Interviewer: What surface of the target does this binder cover?

Designer: The target is a 3'-5' exonuclease from Rhodospirillales, and the 81-residue minibinder lies across a patch of its helices and loops, where hydrophobic side chains mix with polar and basic ones. All the structures and binding outcomes here are computed, and none is a measurement.

Interviewer: The target's sequence is: MKRSGAGIPETPIPRPDEVGAVSAIAIDFETASTSRASACAVGLAWVANDRVVHTAHRLIRPPELRFDPFAISIHGIRPEMVVDKPEFPEIWREIAPHLGGALLLAHNAAFDMSVLRAILEVYGLPRPTVRSLCTVKVARHVWPALPHHRLPDVAGHLGIRLHHHNAASDAGACAEIALSAARARALPGVTALPEHLGIVPGWL

The binder starts as: MEVTYKGDTARLERRLARHGLTLEGSAASFAKMVESFVEPGQEATASVIDKPNAVSFDATITDENDNDVIEKEILLPGEAD

Predicted complex (target, then binder):
């Protein structure tokens, strides 16, 4: 039985000195509507050394409190849950210090990068120079025999547990997929994946 | 864009109604969401699928060389029989 209106627990974004030397950060957005800038939640997973060392989940007040019923049915986030939450610039202030030198991971990275670019533009925030890597593309190269490479398909193949529409869980799984791919190819870490697999990384 | 329905459409309607949705309306919302991420030269396919314990909203976006650039599934839990 799901608890309606109980709220999804948030977890703090650590300070950079709390996570150590970070090689990659996985990111996952939930959106309130078809507007690319309508992020209402973000999940993050930090990859240091050869493991996920932290995950975080934060709710975001989107630029407009317009929520499509379809989006709500997907992630369960309603306007009243975010009306008192910070807008994106405050959340971004906590995220941006981690991004120097880190690789940004996302499952379907074109989607999350489009959301991120749009919300930075809406608030007039500068876009950092950050490479991105799509873990759908990584998984296609490493496990080509899978019939599909959606997050649940790859996570299921690897025994990675997912929680329904939890941005932190999805970001964690994305990070674990990249780690598993690097291990499968005997690489020193996830940052070696683009060159090894011949995947051109994206830019934010 | 065209959205393909897979499975028993009457059951899809009943399951979506439990979420306050209609099949046609939710498929249109999903299609609009998918179309917002299609770049020039890319093609998208989308389906609504009646799965044992969920309604699945499935989309793939491919480039001109048939490389998948987005492969996304959204599950709305359905009450199991």
């Amino acid at each position: 039985m799901k608890r309606s209106g109980a709220g999804i627990p948030e977890t703090p974004i650590p300070r950079p000195d709390e996570v150590g030397a970070v090689s990659a950060i996985a990111i996952d957005f939930e959106t309130a509507s078809t507007s690319r800038a309508s992020a209402c939640a973000v999940g993050l997973a930090w990859v240091a050394n050869d493991r996920v060392v932290h995950t975080a989940h934060r709710l975001i007040r989107p630029p407009e409190l317009r929520f499509d019923p379809f989006a709500i049915s997907i992630h369960g986030i309603r306007p009243e849950m975010v009306v008192d939450k910070p807008e994106f610039p405050e959340i971004w202030r906590e995220i941006a210090p981690h991004l120097g030198g880190a690789l940004l991971l996302a499952h379907n990275a074109a989607f999350d990068m489009s959301v991120l670019r749009a919300i930075l533009e809406v608030y007039g925030l500068p876009r950092p120079t950050v490479r991105s890597l799509c873990t759908v593309k990584v998984a296609r190269h490493v496990w080509p025999a899978l019939p599909h490479h959606r997050l649940p398909d790859v996570a299921g193949h690897l025994g990675i547990r997912l929680h329904h529409h939890n941005a932190a869980s999805d970001a964690g799984a994305c990070a674990e997929i990249a780690l598993s791919a690097a291990r499968a190819r005997a690489l020193p870490g996830v940052t070696a994946l683009p060159e090894h697999l011949g995947i051109v990384p994206g830019w934010l | 864009m065209e959205v393909t329905y897979k499975g028993d459409t009457a059951r899809l309607e009943r399951r979506l109604a439990r979420h306050g949705l209609t099949l046609e309306g939710s498929a249109a919302s999903f299609a609009k969401m998918v179309e917002s991420f299609v770049e020039p030269g890319q093609e998208a396919t989308a389906s609504v699928i009646d799965k044992p314990n969920a309604v699945s909203f499935d989309a793939t976006i491919t480039d001109e060389n048939d490389n998948d650039v987005i492969e996304k599934e959204i599950l709305l839990p359905g009450e199991a029989d």

Each mutant is made from, and compared with, the working design, meaning the best so far. What does D68I do in a binder loop?

Designer: It is predicted to bind about as well as the start, which stays the working design. Binder Asp68 forms a salt bridge with target Arg140, and isoleucine keeps the packing without the charge. That bridge seems to contribute little.

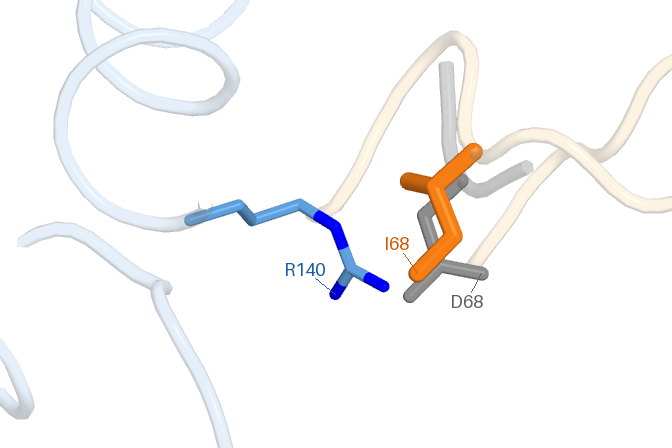
D68I is shown beside target Arg140, with the old side chain gray, the new one orange and the target's residues blue. In every panel, a dashed line is a polar contact in that particular model; only those that persist from model to model count as bonds in the text.

Interviewer: What about K32Y+E71S, in helix 2 and strand 4?

Designer: The calculation disfavors the pair. Binder Tyr32 rests on target Thr34, as the lysine does. Binder Glu71 pairs with target Arg140 and hydrogen-bonds to Asn108 and His149, whereas serine keeps only packing against Arg150, and the binder shifts. I suspect the lost glutamate, though the replacements are not separated.

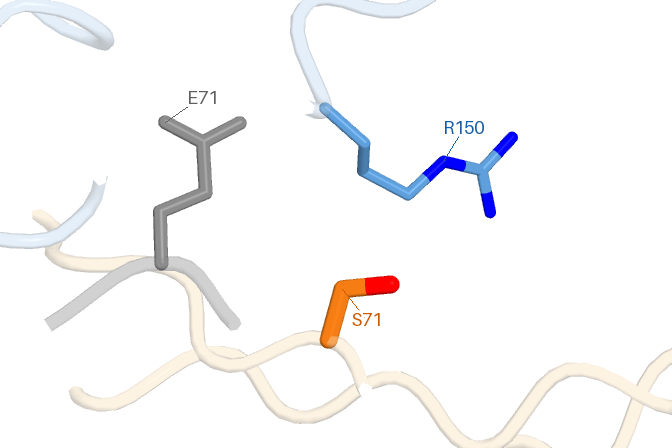
E71S is shown with target Arg150, the old binder laid onto the new pose.

Interviewer: And L75R, in strand 4?

Designer: Predicted binding is essentially unchanged, so leucine stays. Either side chain only grazes target His165, which suggests this position has little part in the interface.

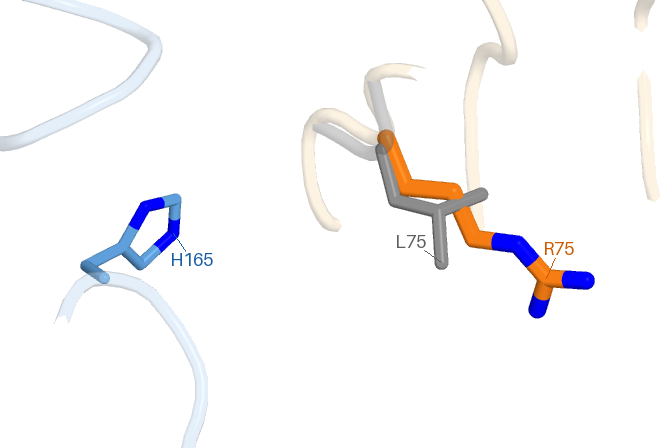
L75R is shown beside target His165.

Interviewer: How does S29W fare in helix 2?

Designer: The calculation has no real preference, and serine is kept. Tryptophan retains the contact with target Phe70, reaches Thr34 and hydrogen-bonds to target Asp68. Meanwhile binder Phe30 loses its contact with target Phe70, so gains and losses may cancel.

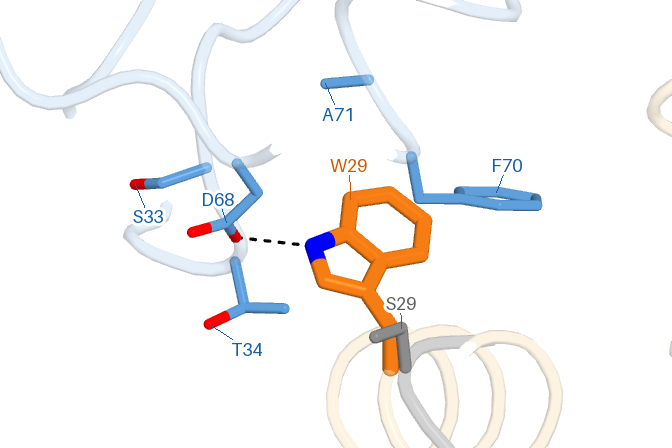
S29W is shown among target residues including Thr34, Asp68 and Phe70.

Interviewer: What happens with F57M+I74V, in strands 3 and 4?

Designer: This mutant is predicted to bind worse. Binder position 57 still meets target Phe70, and binder position 74 still meets target Ile74 and His165, so the contacts alone do not explain it. Losing a ring or shortening a branched side chain could loosen the fit.

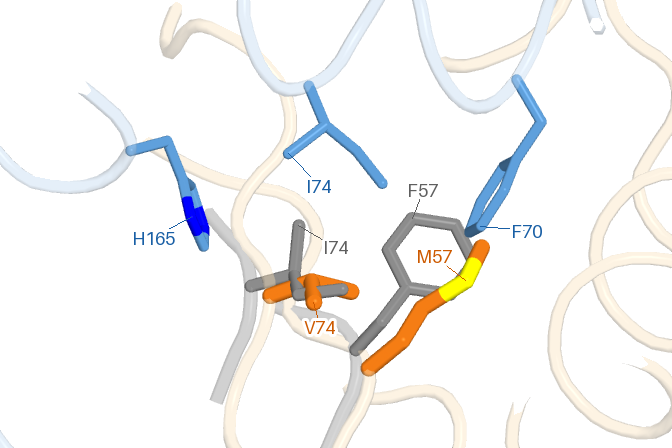
F57M+I74V is shown with target Phe70, Ile74 and His165.

Interviewer: And S36N, in helix 2?

Designer: It is favored by the calculation and becomes the working design. Binder Ser36 hardly reaches target Thr34 and Arg36. The longer asparagine hydrogen-bonds to the backbone of Thr34, while its own backbone bonds to Arg36, plausibly anchoring the helix to this target loop. The binder also shifts, and its Asp68 trades target Arg140 for Lys137.

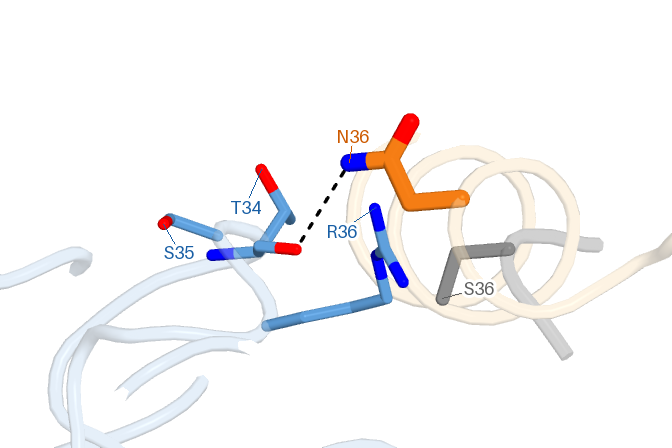
S36N is shown with target Thr34, Ser35 and Arg36.

Interviewer: What comes of D68V+I70F, in the loop and the adjoining strand 4?

Designer: Together they are predicted to bind better, and both are carried forward. Binder position 68 gives up its salt bridge to target Lys137 and lies against Arg140. Binder Ile70 only brushes target Phe111, whereas the new phenylalanine rests on Asn108.

The binder moves again, and its Glu71 regains a backbone hydrogen bond to target Asn108 and a salt bridge to Arg140. Better seating of the strand may be the benefit, but neither replacement can take the credit alone.

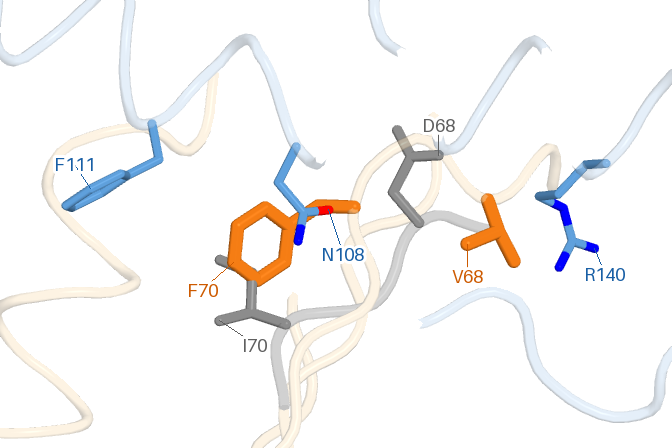
D68V+I70F is shown with target Asn108, Phe111 and Arg140, the old binder laid onto the new pose.

Interviewer: How about H19R+F57L, in helix 1 and strand 3?

Designer: The calculation strongly disfavors it. Binder Arg19 adds a hydrogen bond to the backbone of target Ser73, where histidine has no lasting contact. Binder Leu57 still touches target Phe70, but binder Met33 leaves target Thr34 and Phe70, and binder Ser29 loses a hydrogen bond to target Asp68. Perhaps the ring at 57 helps seat helix 2, though this pair cannot establish that.

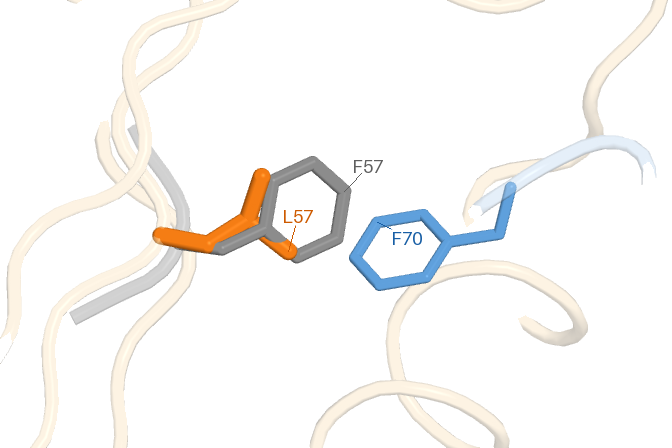
F57L is shown against target Phe70.

Interviewer: What does F70L do, at the binder's own position 70?

Designer: Binding is predicted to be worse. Leucine still lies against target Asn108, but binder Glu71 loses its hydrogen bond to target His148, and binder Met33 parts from target Thr34. The broad ring may position the strand better than an aliphatic side chain does.

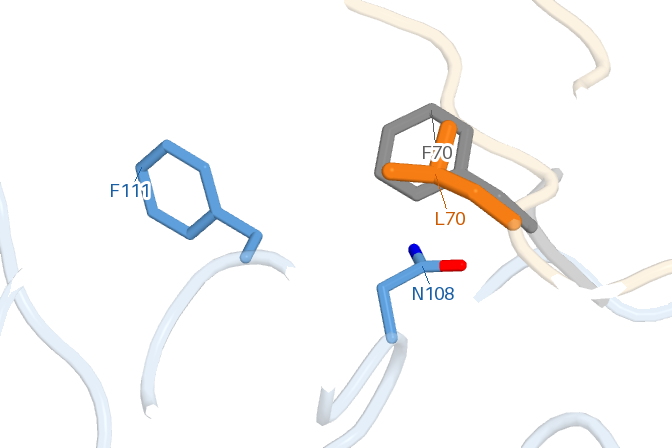
F70L is shown with target Asn108 and Phe111.

Interviewer: And E71Y+E79W, in strand 4 and the loop after it?

Designer: This one is predicted to bind far worse. Binder position 79 makes no stable contact either way. Binder Tyr71 keeps the backbone bond to target Asn108 but loses glutamate's hold on Arg140, His148, His149 and Arg150. The salt bridge from binder Asp58 to target Arg150 also goes. Position 71 is the likelier cause, since a neutral ring cannot balance this basic patch.

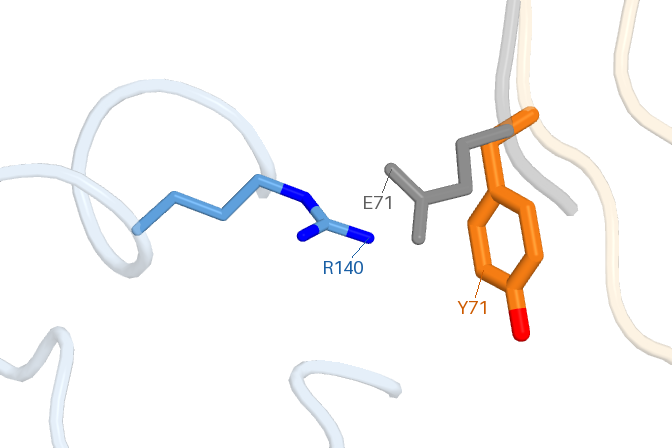
E71Y is shown with target Arg140, the old binder laid onto the new pose.

Interviewer: What about F70K+E71L, side by side in strand 4?

Designer: They are heavily disfavored by the calculation. Binder Lys70 scarcely reaches target Asn108, and binder Leu71 merely touches target His148, with none of glutamate's polar bonds. The binder shifts, and its Asp58 again loses target Arg150. Both replacements may hurt, as the ring and the negative charge disappear together.

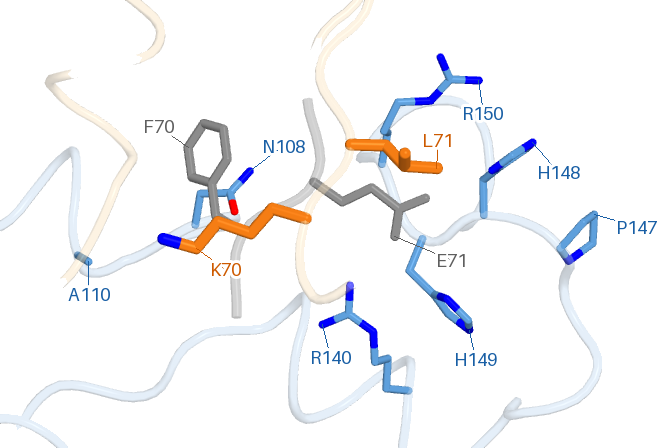
F70K+E71L is shown with target residues including Asn108, Arg140, His148 and Arg150.

Interviewer: How does F30W do in helix 2?

Designer: It comes out about level in the prediction, so Phe30 stays. Both rings lean on target Phe70, and the larger one seems to fit without finding a new partner.

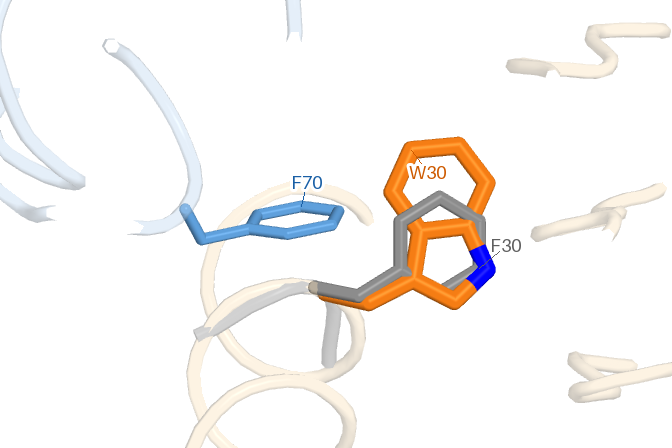
F30W is shown against target Phe70.

Interviewer: And S26L+P77I, in helix 2 and strand 4?

Designer: The mutant is predicted to bind much worse. Binder Leu26 touches target Phe70 as serine does, and binder Ile77 gains a contact with target His164 that proline lacks. However, binder Leu21, Ser29 and Met33 lose contacts with target Phe70, Asp68 and Thr34, respectively. Leucine may crowd the helix, or removing proline may alter the strand's end.

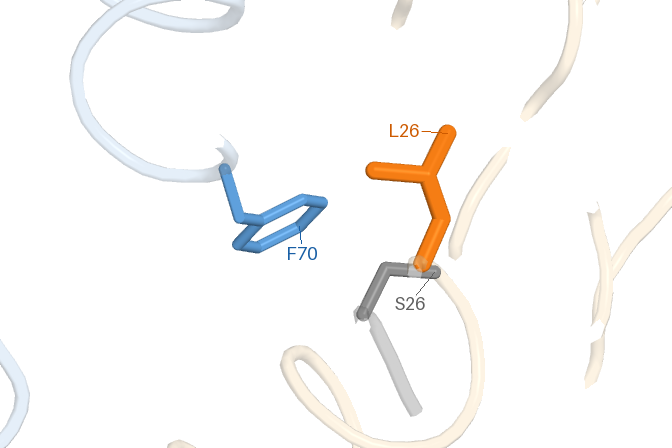
S26L is shown against target Phe70.

Interviewer: What happens with E71Q alone?

Designer: It is disfavored by the calculation. Glutamine keeps the hydrogen bonds to target Asn108 and His149 and the packing against Arg150, but loses the Arg140 salt bridge and the His148 bond. Since it is nearly the same shape as glutamate, this is the cleanest sign that the charge matters.

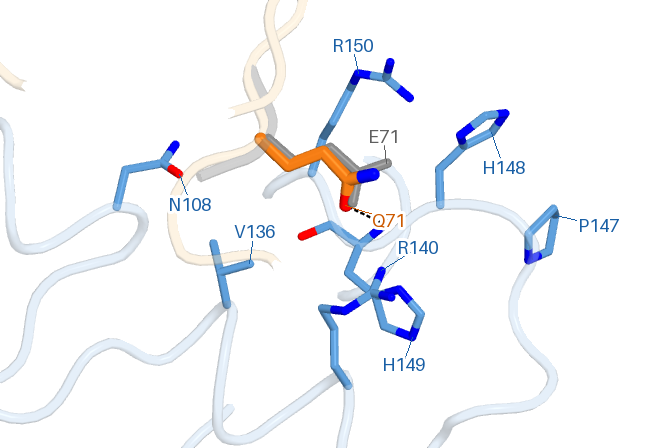
E71Q is shown with target residues including Asn108, Arg140, His148, His149 and Arg150.

Interviewer: And F57M by itself?

Designer: The prediction is for far worse binding. Methionine still touches target Phe70, and binder Met33 loses target Thr34, which hardly accounts for so large an effect. Every mutant lacking the ring at 57 is disfavored, so I infer that aromatic packing against target Phe70 is hard to replace.

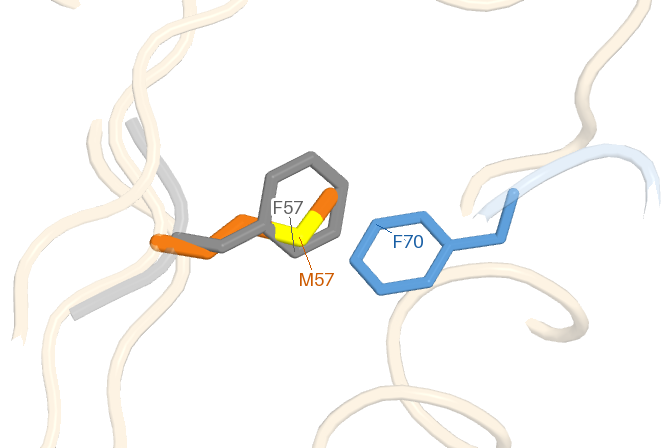
F57M is shown against target Phe70.

Interviewer: What does F37A do in helix 2?

Designer: It is predicted to bind better and joins the working design. Binder Phe37 lies against target Ala110, Phe111 and Ser114. Alanine still meets Ala110 and Phe111, and the backbone of binder Asn36 now hydrogen-bonds to target Ser114. Less bulk may let the helix settle closer, even though binder Met33 loses target Thr34 and binder Lys32 comes near the like charge of target Arg36.

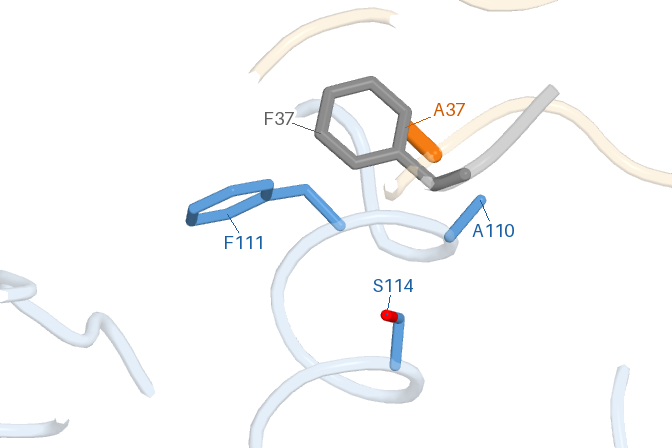
F37A is shown with target Ala110, Phe111 and Ser114.

Interviewer: How about L76V, in strand 4?

Designer: The calculation sees little difference, and leucine is retained. Binder Leu76 rests on target Ser73, while the shorter valine only skims Ser73 and Phe70. That packing appears to count for little.

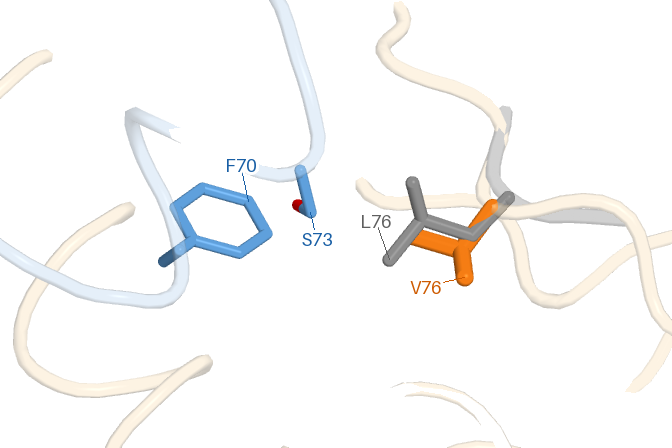
L76V is shown with target Phe70 and Ser73.

Interviewer: And L21W, in the loop before helix 2?

Designer: That mutant is predicted to bind worse. Tryptophan keeps leucine's contacts with target Pro69 and Phe70 and adds Ser73. But binder Leu76 loses Ser73, and binder Met33 moves from target Phe70 to Phe111, so the large ring may be displacing its neighbors.

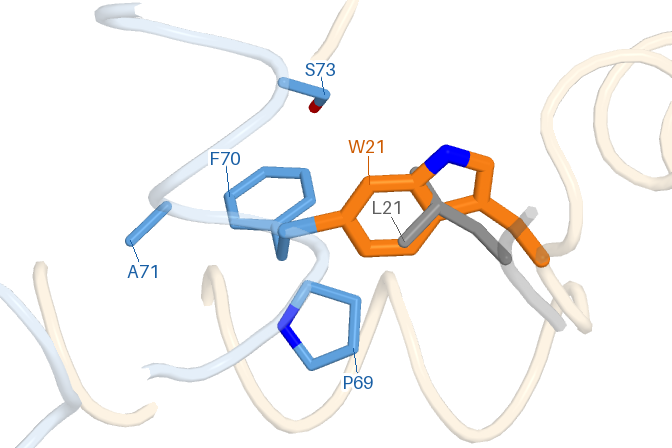
L21W is shown with target Pro69, Phe70, Ala71 and Ser73.

Interviewer: Which design ranks highest overall?

Designer: The one carrying S36N+F37A+D68V+I70F. It is predicted to bind far better than the start, and its interface is modelled with confidence.

Its sequence is: MEVTYKGDTARLERRLARHGLTLEGSAASFAKMVENAVEPGQEATASVIDKPNAVSFDATITDENDNVVFEKEILLPGEAD

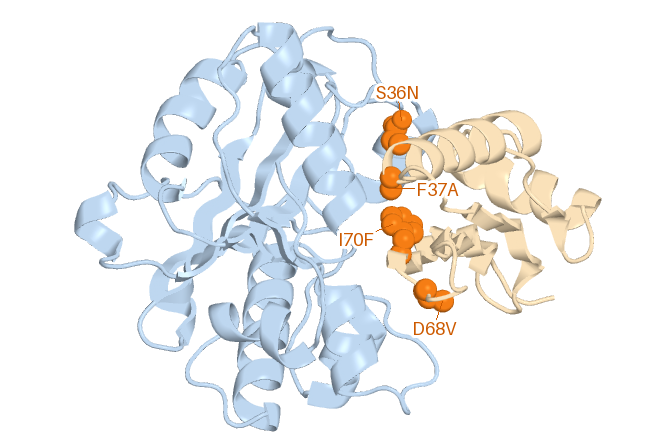
The whole final complex is shown with the target pale blue, the binder pale orange and the side chains that differ from the start as orange spheres.

Interviewer: So what does this target want from a binder?

Designer: The predictions favor a close fit around target Phe70, supplied by binder Leu21, Ser26, Ser29, Phe30, Met33 and Phe57, with the clearest need being the ring at 57. At the basic patch from target Arg140 to Arg150, they favor glutamate at binder position 71, which offers both charge and hydrogen bonds. Binder Asp58 and Glu73 also pair with target Arg150, though no mutant tests them.

On helix 2, the calculation prefers asparagine at 36, long enough to reach the target's backbone, and a small alanine at 37 facing target Ala110 and Phe111. Against target Asn108 it prefers phenylalanine at binder position 70, accompanied by a valine at 68 whose own share is unknown.

The predictions argue against removing the charge at binder position 71, swapping the rings at 57 or 70 for nonaromatic side chains, and adding bulk at 21 or possibly 26. They also favor judging a replacement by the whole interface, because a side chain that gains a contact can cost its neighbors theirs.